User: The target is a pyridoxamine 5'-phosphate oxidase family protein from Nocardioides, possibly just one domain: MAARERALVELATDACWGLLQGSRVGLLAWTAPDGPTVRPVNLAVAGRTITFRTAAGSAMTQQVDDSLVALQVGATDGVERTGWSVLVRGTASVSFSSEEASPAEPWLRGARPVTVTVHAREVTGRVLVDDEGQIPHG

The starting design is a 65-residue minibinder: SEGLEIVISFLEAVLDPNPKEARSALDKLKEIVKDSKKPSQIFMVLTMQIRLNIIEYRFGELQNQ

Predicted starting complex, target first:
């Protein structure tokens, strides 16, 4: 007997990027010196470029540059009837460039955010559709 | 790196979903970081355990278990 109340549908790459572009929070995974670790990040997506800001002295800033990372965005519905999830595999790069202040204001330099860019190499995703064929909200 | 690939395997298994593979991956991660007191690694294990519990509950609900 086949259960038909919900279906999990694989997302095409363009659909994954559409969901990423509407998202603000993801889980970043990387390799720390003593093993794998993860942190939540507030992300921005422009085209197929994913960025987020972090503190200059953070462990992440020191560990992710030119390194393999994974980024997971979204939530699957365990019991709440919502769910999509996108997984990005790629490399990260760290930039200390600041758009916040001009060079003529040196007293602000200590507060400049660090930008991390995730360069996607592979993007996969799934979405849960309900009995009405609707894609649940994130 | 081996640890990152196991994290990725867990995340893919949650996405499938595949509770058996997700649990296997999480068990490996727990072994790798079993003695860690670093908040980020504790956060990793707790977060992933929560996600595993959700998909196992949902998978059990679909089987009427």
């Amino acid at each position: 007997m086949a259960a038909r109340e919900r279906a999990l549908v694989e997302l095409a790459t363009d659909a994954c990027w559409g969901l990423l572009q509407g998202s603000r929070v993801g889980l970043l995974a990387w390799t720390a010196p003593d093993g794998p670790t993860v942190r939540p990040v507030n992300l921005a997506v422009a085209g197929r470029t994913i960025t987020f800001r972090t503190a200059a002295g953070s462990a992440m800033t020191q560990q992710v540059d030119d390194s393999l990372v994974a980024l997971q965005v979204g939530a699957t519905d365990g019991v709440e009837r919502t769910g999509w999830s996108v997984l990005v595999r790629g490399t990260a790069s760290v930039s200390f460039s600041s758009e916040e202040a001009s060079p003529a204001e040196p007293w602000l330099r200590g507060a400049r955010p660090v930008t991390v860019t995730v360069h996607a190499r592979e993007v996969t995703g799934r979405v849960l559709v309900d009995d009405e064929g609707q894609i649940p909200h994130g | 790196s081996e640890g990152l690939e196991i994290v990725i395997s867990f995340l893919e298994a949650v996405l499938d979903p595949n509770p058996k593979e997700a649990r296997s991956a999480l068990d490996k991660l727990k072994e790798i970081v079993k003695d860690s007191k670093k908040p980020s690694q504790i956060f990793m294990v707790l977060t992933m355990q929560i996600r595993l519990n959700i998909i196992e509950y949902r998978f059990g609900e679909l089987q009427n278990q």

Where does it sit?

Advisor: Its first and third helices lie across the target's strands. Binder Leu4, Ile8, Leu11, Phe43 and Met44 cover a largely nonpolar surface that includes target Leu27, Ala29, Pro36, Val38, Ala70 and Leu87. Binder Glu5, Asp16 and Lys38 form salt bridges with target Arg89, Arg126 and Asp34, respectively. Every structure and every effect on binding here is computed, not measured.

User: Should a variant with E5R, E12N and K38R be considered a downgrade from the start?

Advisor: Yes, a large predicted downgrade, with no reliable pose. Binder Glu5 gives up its pairing with target Arg89, Glu12 its packing on target Leu87, and Lys38 is replaced beside target Asp34. Arginine facing arginine could repel, but no mutation is isolated.

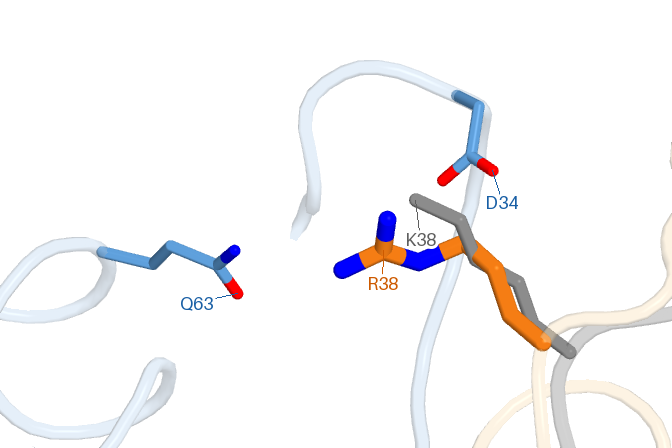
K38R near target Asp34 and Gln63, with the old side chain gray, the new one orange and target residues blue. Here and below, any dashes link polar atoms that lie close in one sampled model; the discussion ignores those that don't recur across predictions.

User: Would P17G, S40D and R58Y be a step backward?

Advisor: No, the prediction is more like standing still, so the start remains the running best. In helix 3, Asp40 loses serine's hydrogen bonds to target Thr37, while Tyr58 gains packing on target Arg81 and bonds to the backbone of target Asp77 and Gly78. These may cancel. Gly17, like proline, only grazes target Leu8.

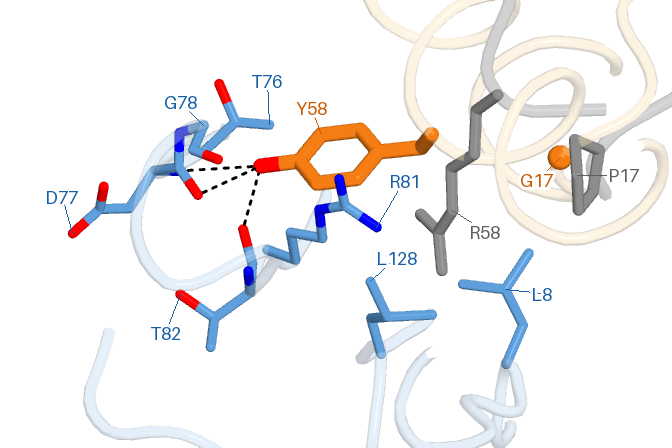
R58Y and P17G with target Leu8, Asp77, Gly78 and Arg81.

User: Is the L62F variant predicted to bind less well than the running best?

Advisor: No, comparable binding is predicted, and it is not kept. Neither side chain, late in helix 3, makes lasting contact with the target.

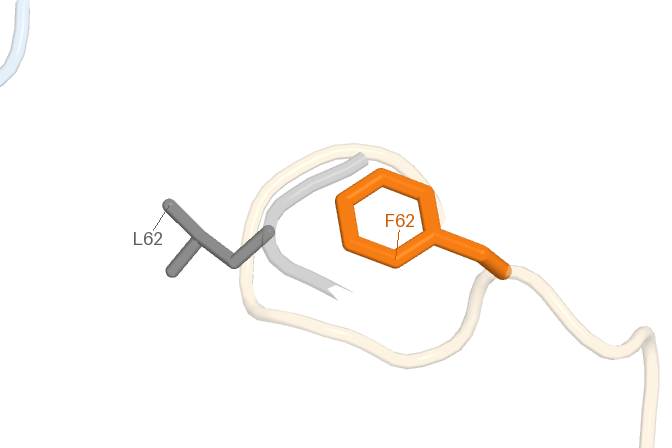
L62F, with the old binder overlaid on the new pose and no target residue close enough to draw.

User: If you tried L15Q, what would you anticipate?

Advisor: A predicted improvement, making it the running best. Leu15, in helix 1, rests against target Ser85, Gly125 and Arg126. Glutamine still packs on that serine and arginine and adds a hydrogen bond to the serine, suggesting this patch rewards a polar tip.

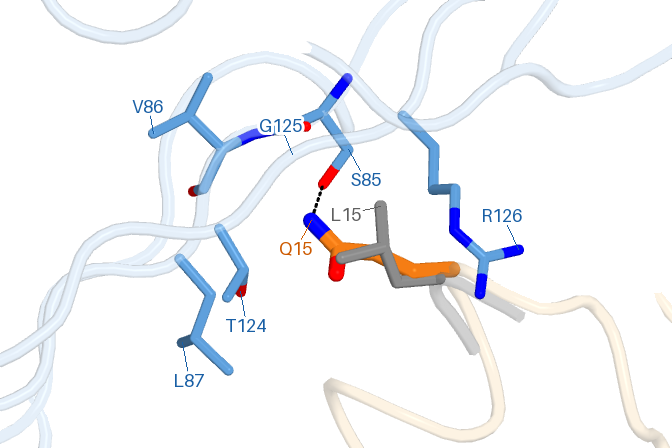
L15Q with target Ser85, Gly125 and Arg126.

User: Should Q15K with P17G be considered a predicted gain-of-binding variant?

Advisor: No, it is predicted to lose heavily, and its placement is uncertain. Lysine replaces the glutamine bonded to target Ser85 and would bring positive charge near target Arg126. Glycine also removes the loop proline packed on target Leu8, so the blame may be shared.

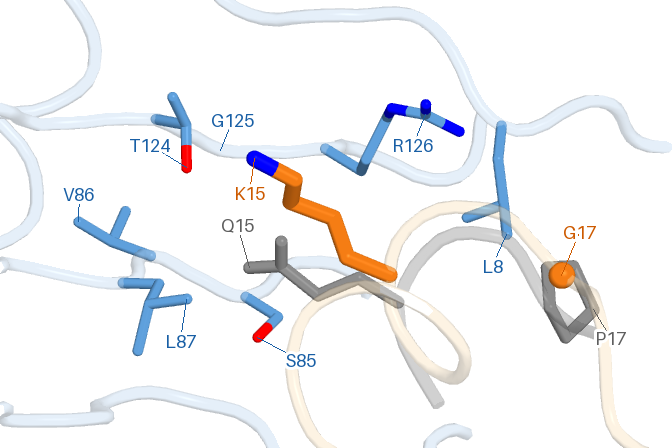
Q15K and P17G overlaid on the earlier pose, with target Leu8, Ser85 and Arg126.

User: With S1R, V7G and R58D, is the binder predicted to be stronger or weaker than the running best?

Advisor: Much weaker in the prediction, with no dependable pose. Binder Ser1 had bonded to target Thr31, Val7 had covered target Pro36, and Arg58 had only brushed target Glu80. Glycine removes packing and tends to loosen helices, which may contribute.

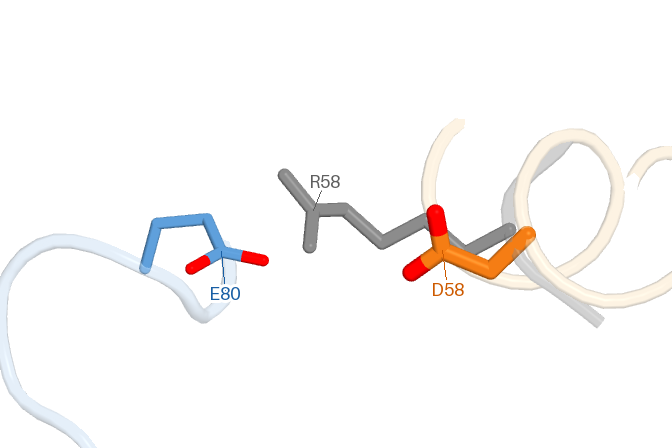
R58D overlaid on the earlier pose, near target Glu80.

User: Are S1L, E5W and Q41H together a downgrade?

Advisor: Yes, a steep predicted one, leaving the pose unresolved. All three replace polar contacts: binder Ser1 with target Thr31, Glu5 with target Arg89, and Gln41 with the backbone of target Gly35 and Pro36. Their effects cannot be separated.

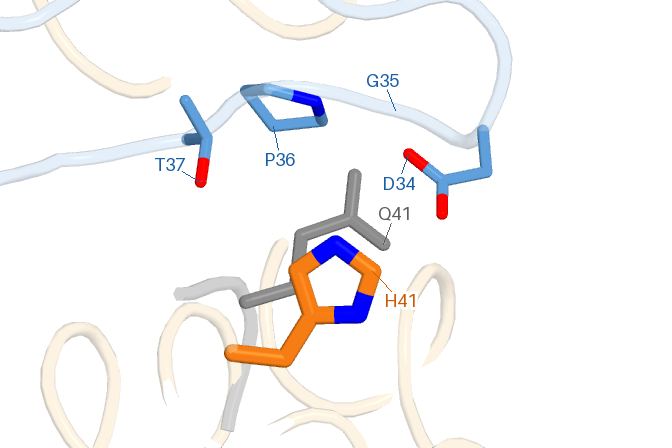
Q41H with target Asp34, Gly35, Pro36 and Thr37.

User: Would P17G with K38N be a step backward?

Advisor: No, a large predicted step forward, and the new running best. In the loop before helix 3, Asn38 swaps lysine's salt bridge with target Asp34 for a hydrogen bond, while Gly17 eases off target Leu8. Binder Phe59 now packs on that leucine and Gln15 reaches the backbone of target Leu87, though binder Ser40 loses its bonds to target Thr37. The binder may be settling differently, but neither mutation earns the credit alone.

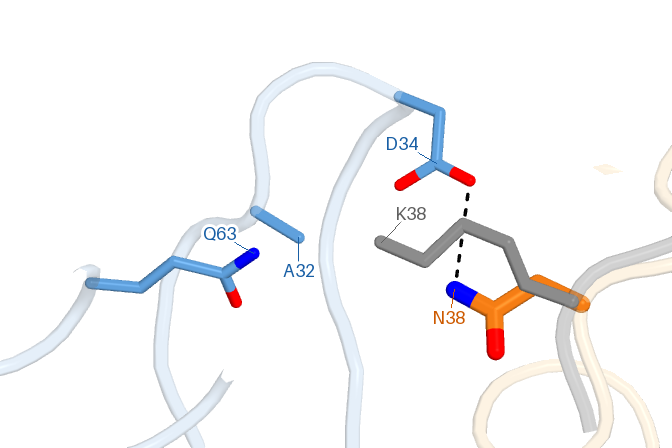
K38N with target Ala32, Asp34 and Gln63.

User: Is weaker binding predicted for Q15M, D16S and S36E?

Advisor: Yes, far weaker binding is predicted. Met15 still packs but lacks glutamine's hydrogen bonds to target Ser85, Leu87 and Thr124. Ser16 gives up the salt bridge to target Arg126, and binder position 36 stays out of contact. The lost polar links are the likely cost.

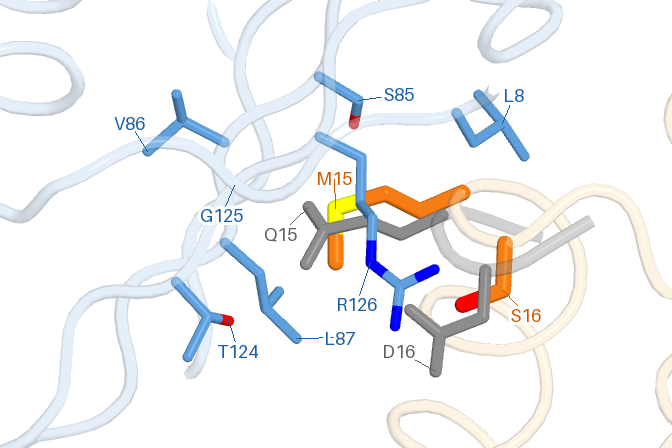
Q15M and D16S with target Ser85, Leu87, Thr124 and Arg126.

User: What would you anticipate from Q15R alone?

Advisor: A sharp predicted decline, with no trustworthy pose. Glutamine's neutral amide both donates and accepts hydrogen bonds. Arginine is longer, only donates, and would sit by target Arg126, so crowding or repulsion is plausible.

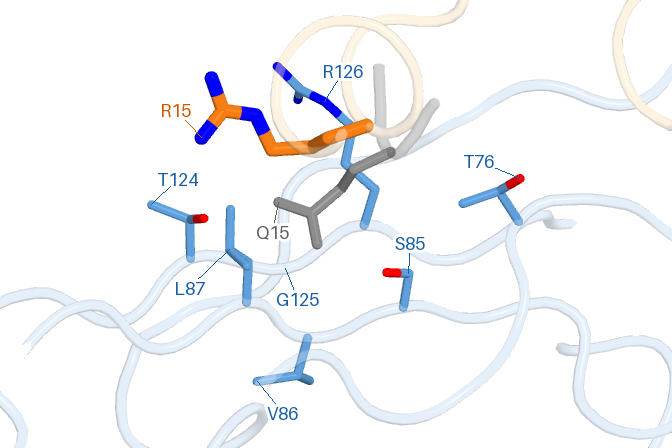
Q15R overlaid on the earlier pose, with target Ser85, Thr124 and Arg126.

User: Is Q15L predicted to be a gain-of-binding variant?

Advisor: No, a large loss is predicted. Leucine packs on target Ser85, Gly125 and Arg126 as glutamine does, but makes none of its hydrogen bonds. This single reversal supports the inference that filling the space is not enough.

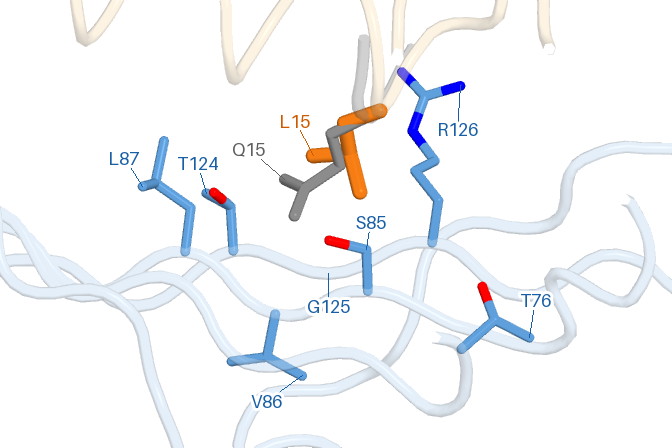
Q15L with target Ser85, Thr124, Gly125 and Arg126.

User: Which better describes the prediction for I8R, stronger or weaker?

Advisor: It is predicted to be far weaker, and it cannot be placed with confidence. Ile8, in helix 1, packs against target Ala70 and Arg89. Arginine would probably push a charge into that snug spot, beside another positive charge.

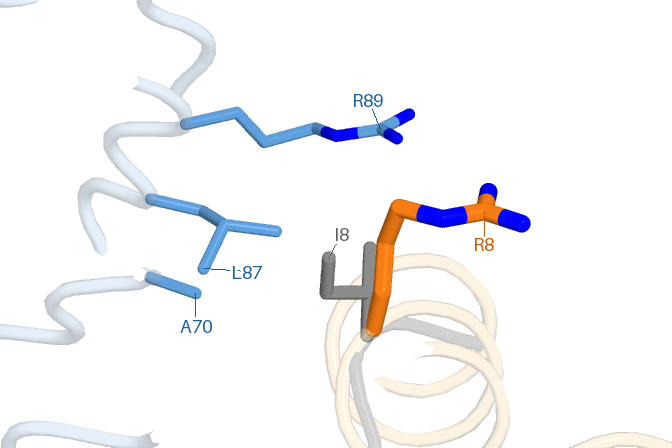
I8R overlaid on the earlier pose, with target Ala70, Leu87 and Arg89.

User: Should L4Q, E12K and F43L be considered a downgrade?

Advisor: Yes, a major predicted downgrade without a settled pose. Binder Leu4 had packed on target Ala29, Trp30 and Leu68, and Phe43 on target Leu27, Val38, Arg39 and Pro40. One becomes polar and the other smaller, while Lys12 reverses a charge near target Arg89. Any could be responsible.

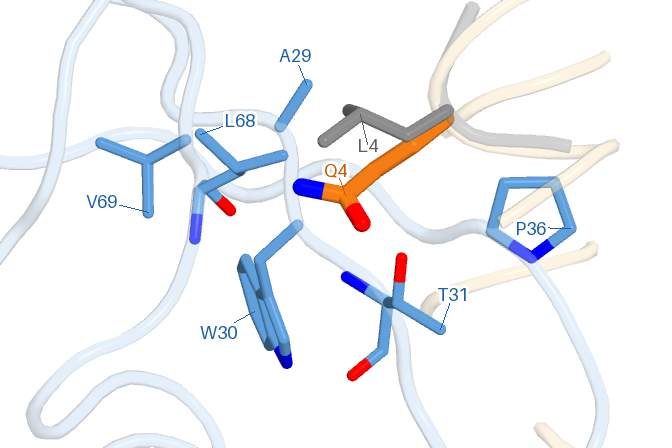
L4Q overlaid on the earlier pose, with target Ala29, Trp30 and Leu68.

User: Would E12M, R58I and F59L set the binder back?

Advisor: Yes, predicted binding worsens greatly. Leu59 loses phenylalanine's packing on target Leu8, and Ile58 makes only glancing contact, as arginine did. Yet Met12 gains packing on target Leu87, and binder Tyr57 and Glu61 engage target Arg81, so the contacts do not explain the size of the drop.

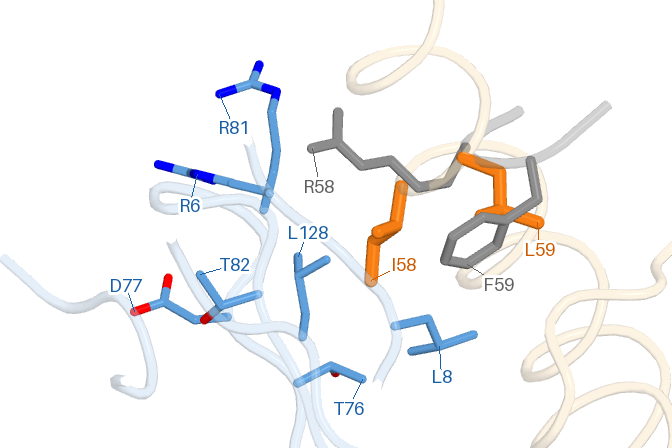
R58I and F59L with target Arg6, Leu8 and Leu128.

User: Is L4Y with F43V predicted to bind less well?

Advisor: Yes, much weaker binding is predicted, with no credible pose. Tyrosine may be too bulky against target Ala29, Trp30 and Leu68, and valine too short to span target Leu27 to Pro40. These binder positions have only changed together, so either may matter more.

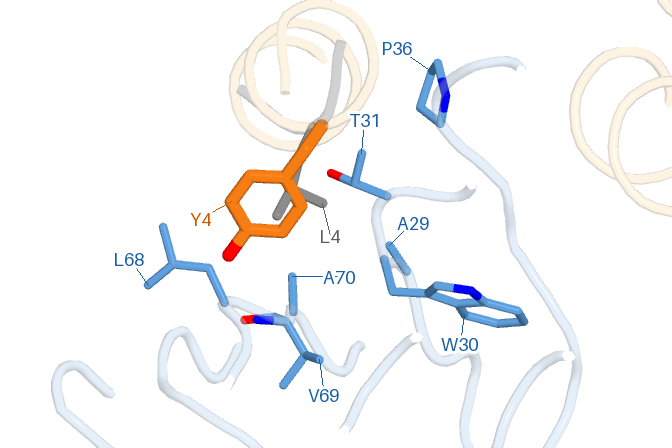
L4Y overlaid on the earlier pose, with target Ala29, Trp30 and Leu68.

User: If you tried V7I, Q41N and R51K, what would follow?

Advisor: A predicted decline. Ile7 extends its packing from target Pro36 to Ala29 and Val38, and Lys51 keeps arginine's bond to target Gln72. The shorter Asn41 still bonds to the backbone of target Pro36 but loses target Asp34, a possible but unisolated cause.

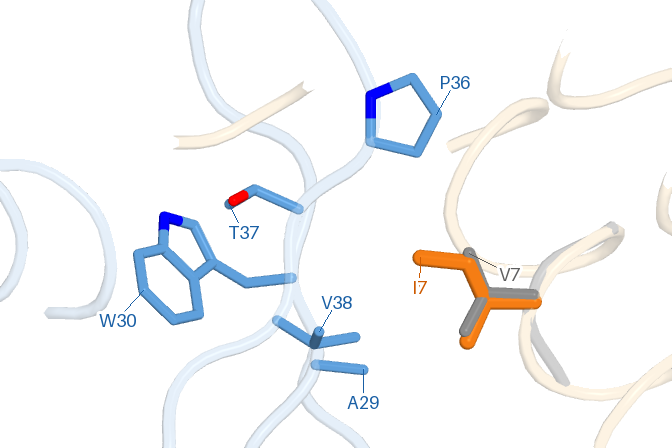
V7I with target Ala29, Pro36 and Val38.

User: Do G17V, I50E and R51Y make a predicted gain-of-binding variant?

Advisor: Yes, it gains predicted binding and becomes the running best. In helix 3, Tyr51 retains the hydrogen bond to target Gln72 and adds packing on it and on target Leu27, a good match for a ring with a polar tip. Val17 packs on target Leu8, which glycine hardly reached, and Glu50 makes no steady contact. Binder Gln15 shifts toward target Thr124. The added packing may explain the gain, though no single mutation can claim it.

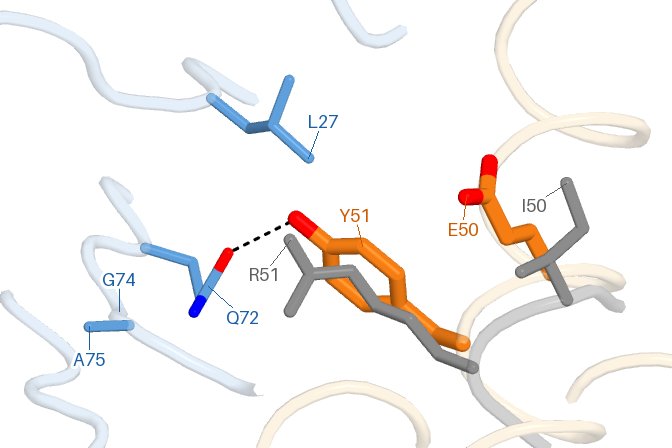
R51Y and I50E with target Leu27 and Gln72.

User: Is a variant with L11I, V33T and N38W expected to be stronger or weaker?

Advisor: It is predicted to be much weaker. Ile11 keeps leucine's contacts with target Gln72 and Leu87, Trp38 still bonds to target Asp34, and Thr33 loses only a faint touch on target Pro36. Those changes explain little, but binder Gln15 also loses its hold on target Thr124, which may matter.

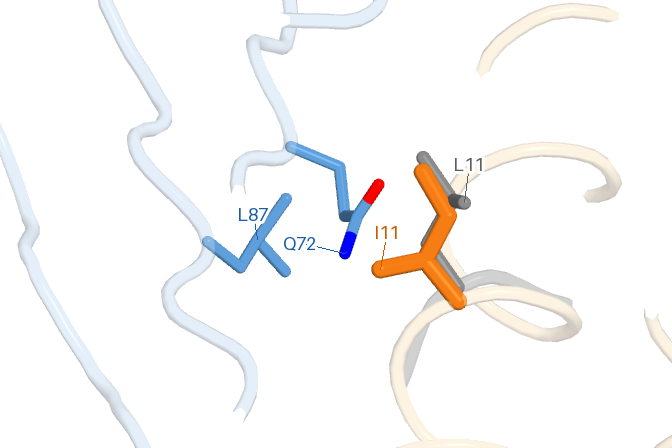
L11I with target Gln72 and Leu87.

User: Are P39S and E61D a downgrade?

Advisor: No, essentially a lateral move in the prediction, and they are not kept. Binder position 39 has no steady contact either way. Near the end of helix 3, the shorter Asp61 keeps the salt bridge to target Arg6 but drops the one to target Arg81, apparently at little cost.

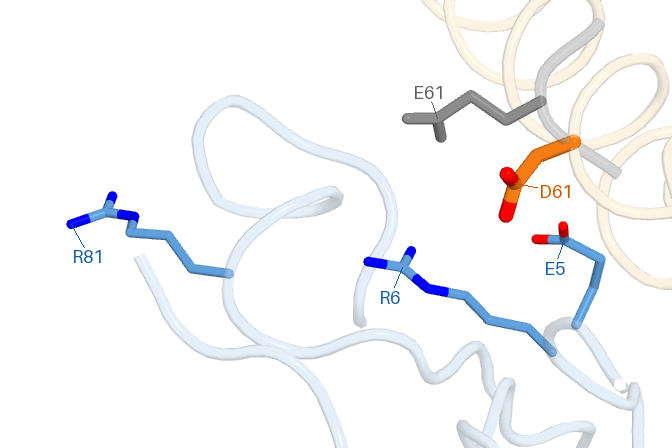
E61D with target Glu5, Arg6 and Arg81.

User: Which design is best overall?

Advisor: The one from the round that introduces Tyr51. It differs from the start by L15Q, P17V, K38N, I50E and R51Y, and has a confident modelled interface and far better predicted binding.

Its sequence is: SEGLEIVISFLEAVQDVNPKEARSALDKLKEIVKDSKNPSQIFMVLTMQEYLNIIEYRFGELQNQ

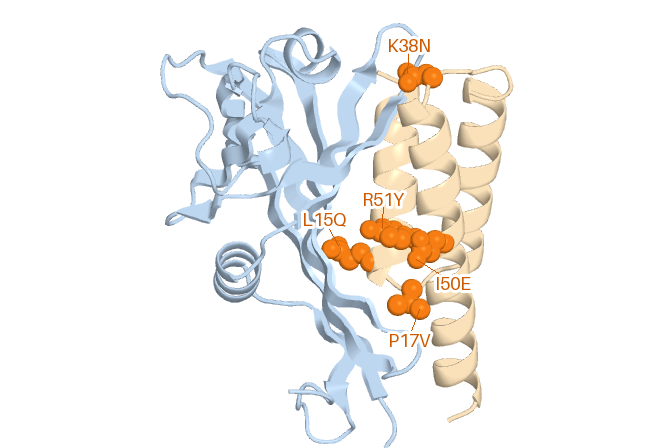
The final complex, with the target pale blue, the binder pale orange and side chains that differ from the start as orange spheres.

User: What does this target want from a binder?

Advisor: The predictions favor a nonpolar center with well-placed polar contacts around it. Binder Leu4, Val7, Ile8 and Leu11 in helix 1, with Phe43 and Met44 in helix 3, cover the target's strands. The clearest preference is at binder position 15, where neutral glutamine hydrogen-bonds around target Ser85 and Thr124 and outperforms both leucine and arginine.

With less certainty, because they are never changed alone, the predictions favor binder Asp16 against target Arg126, Asn38 and Gln41 bonding to target Asp34, Val17 packing on target Leu8, and Tyr51 over target Leu27 and Gln72. Acidic binder residues at 12 and 61 complement target Arg89 and Arg6.

The predictions disfavor arginine at binder positions 8 and 15, and probably any new positive charge facing target Arg89 or Arg126. Changing Leu4 and shrinking Phe43 together also looks best avoided.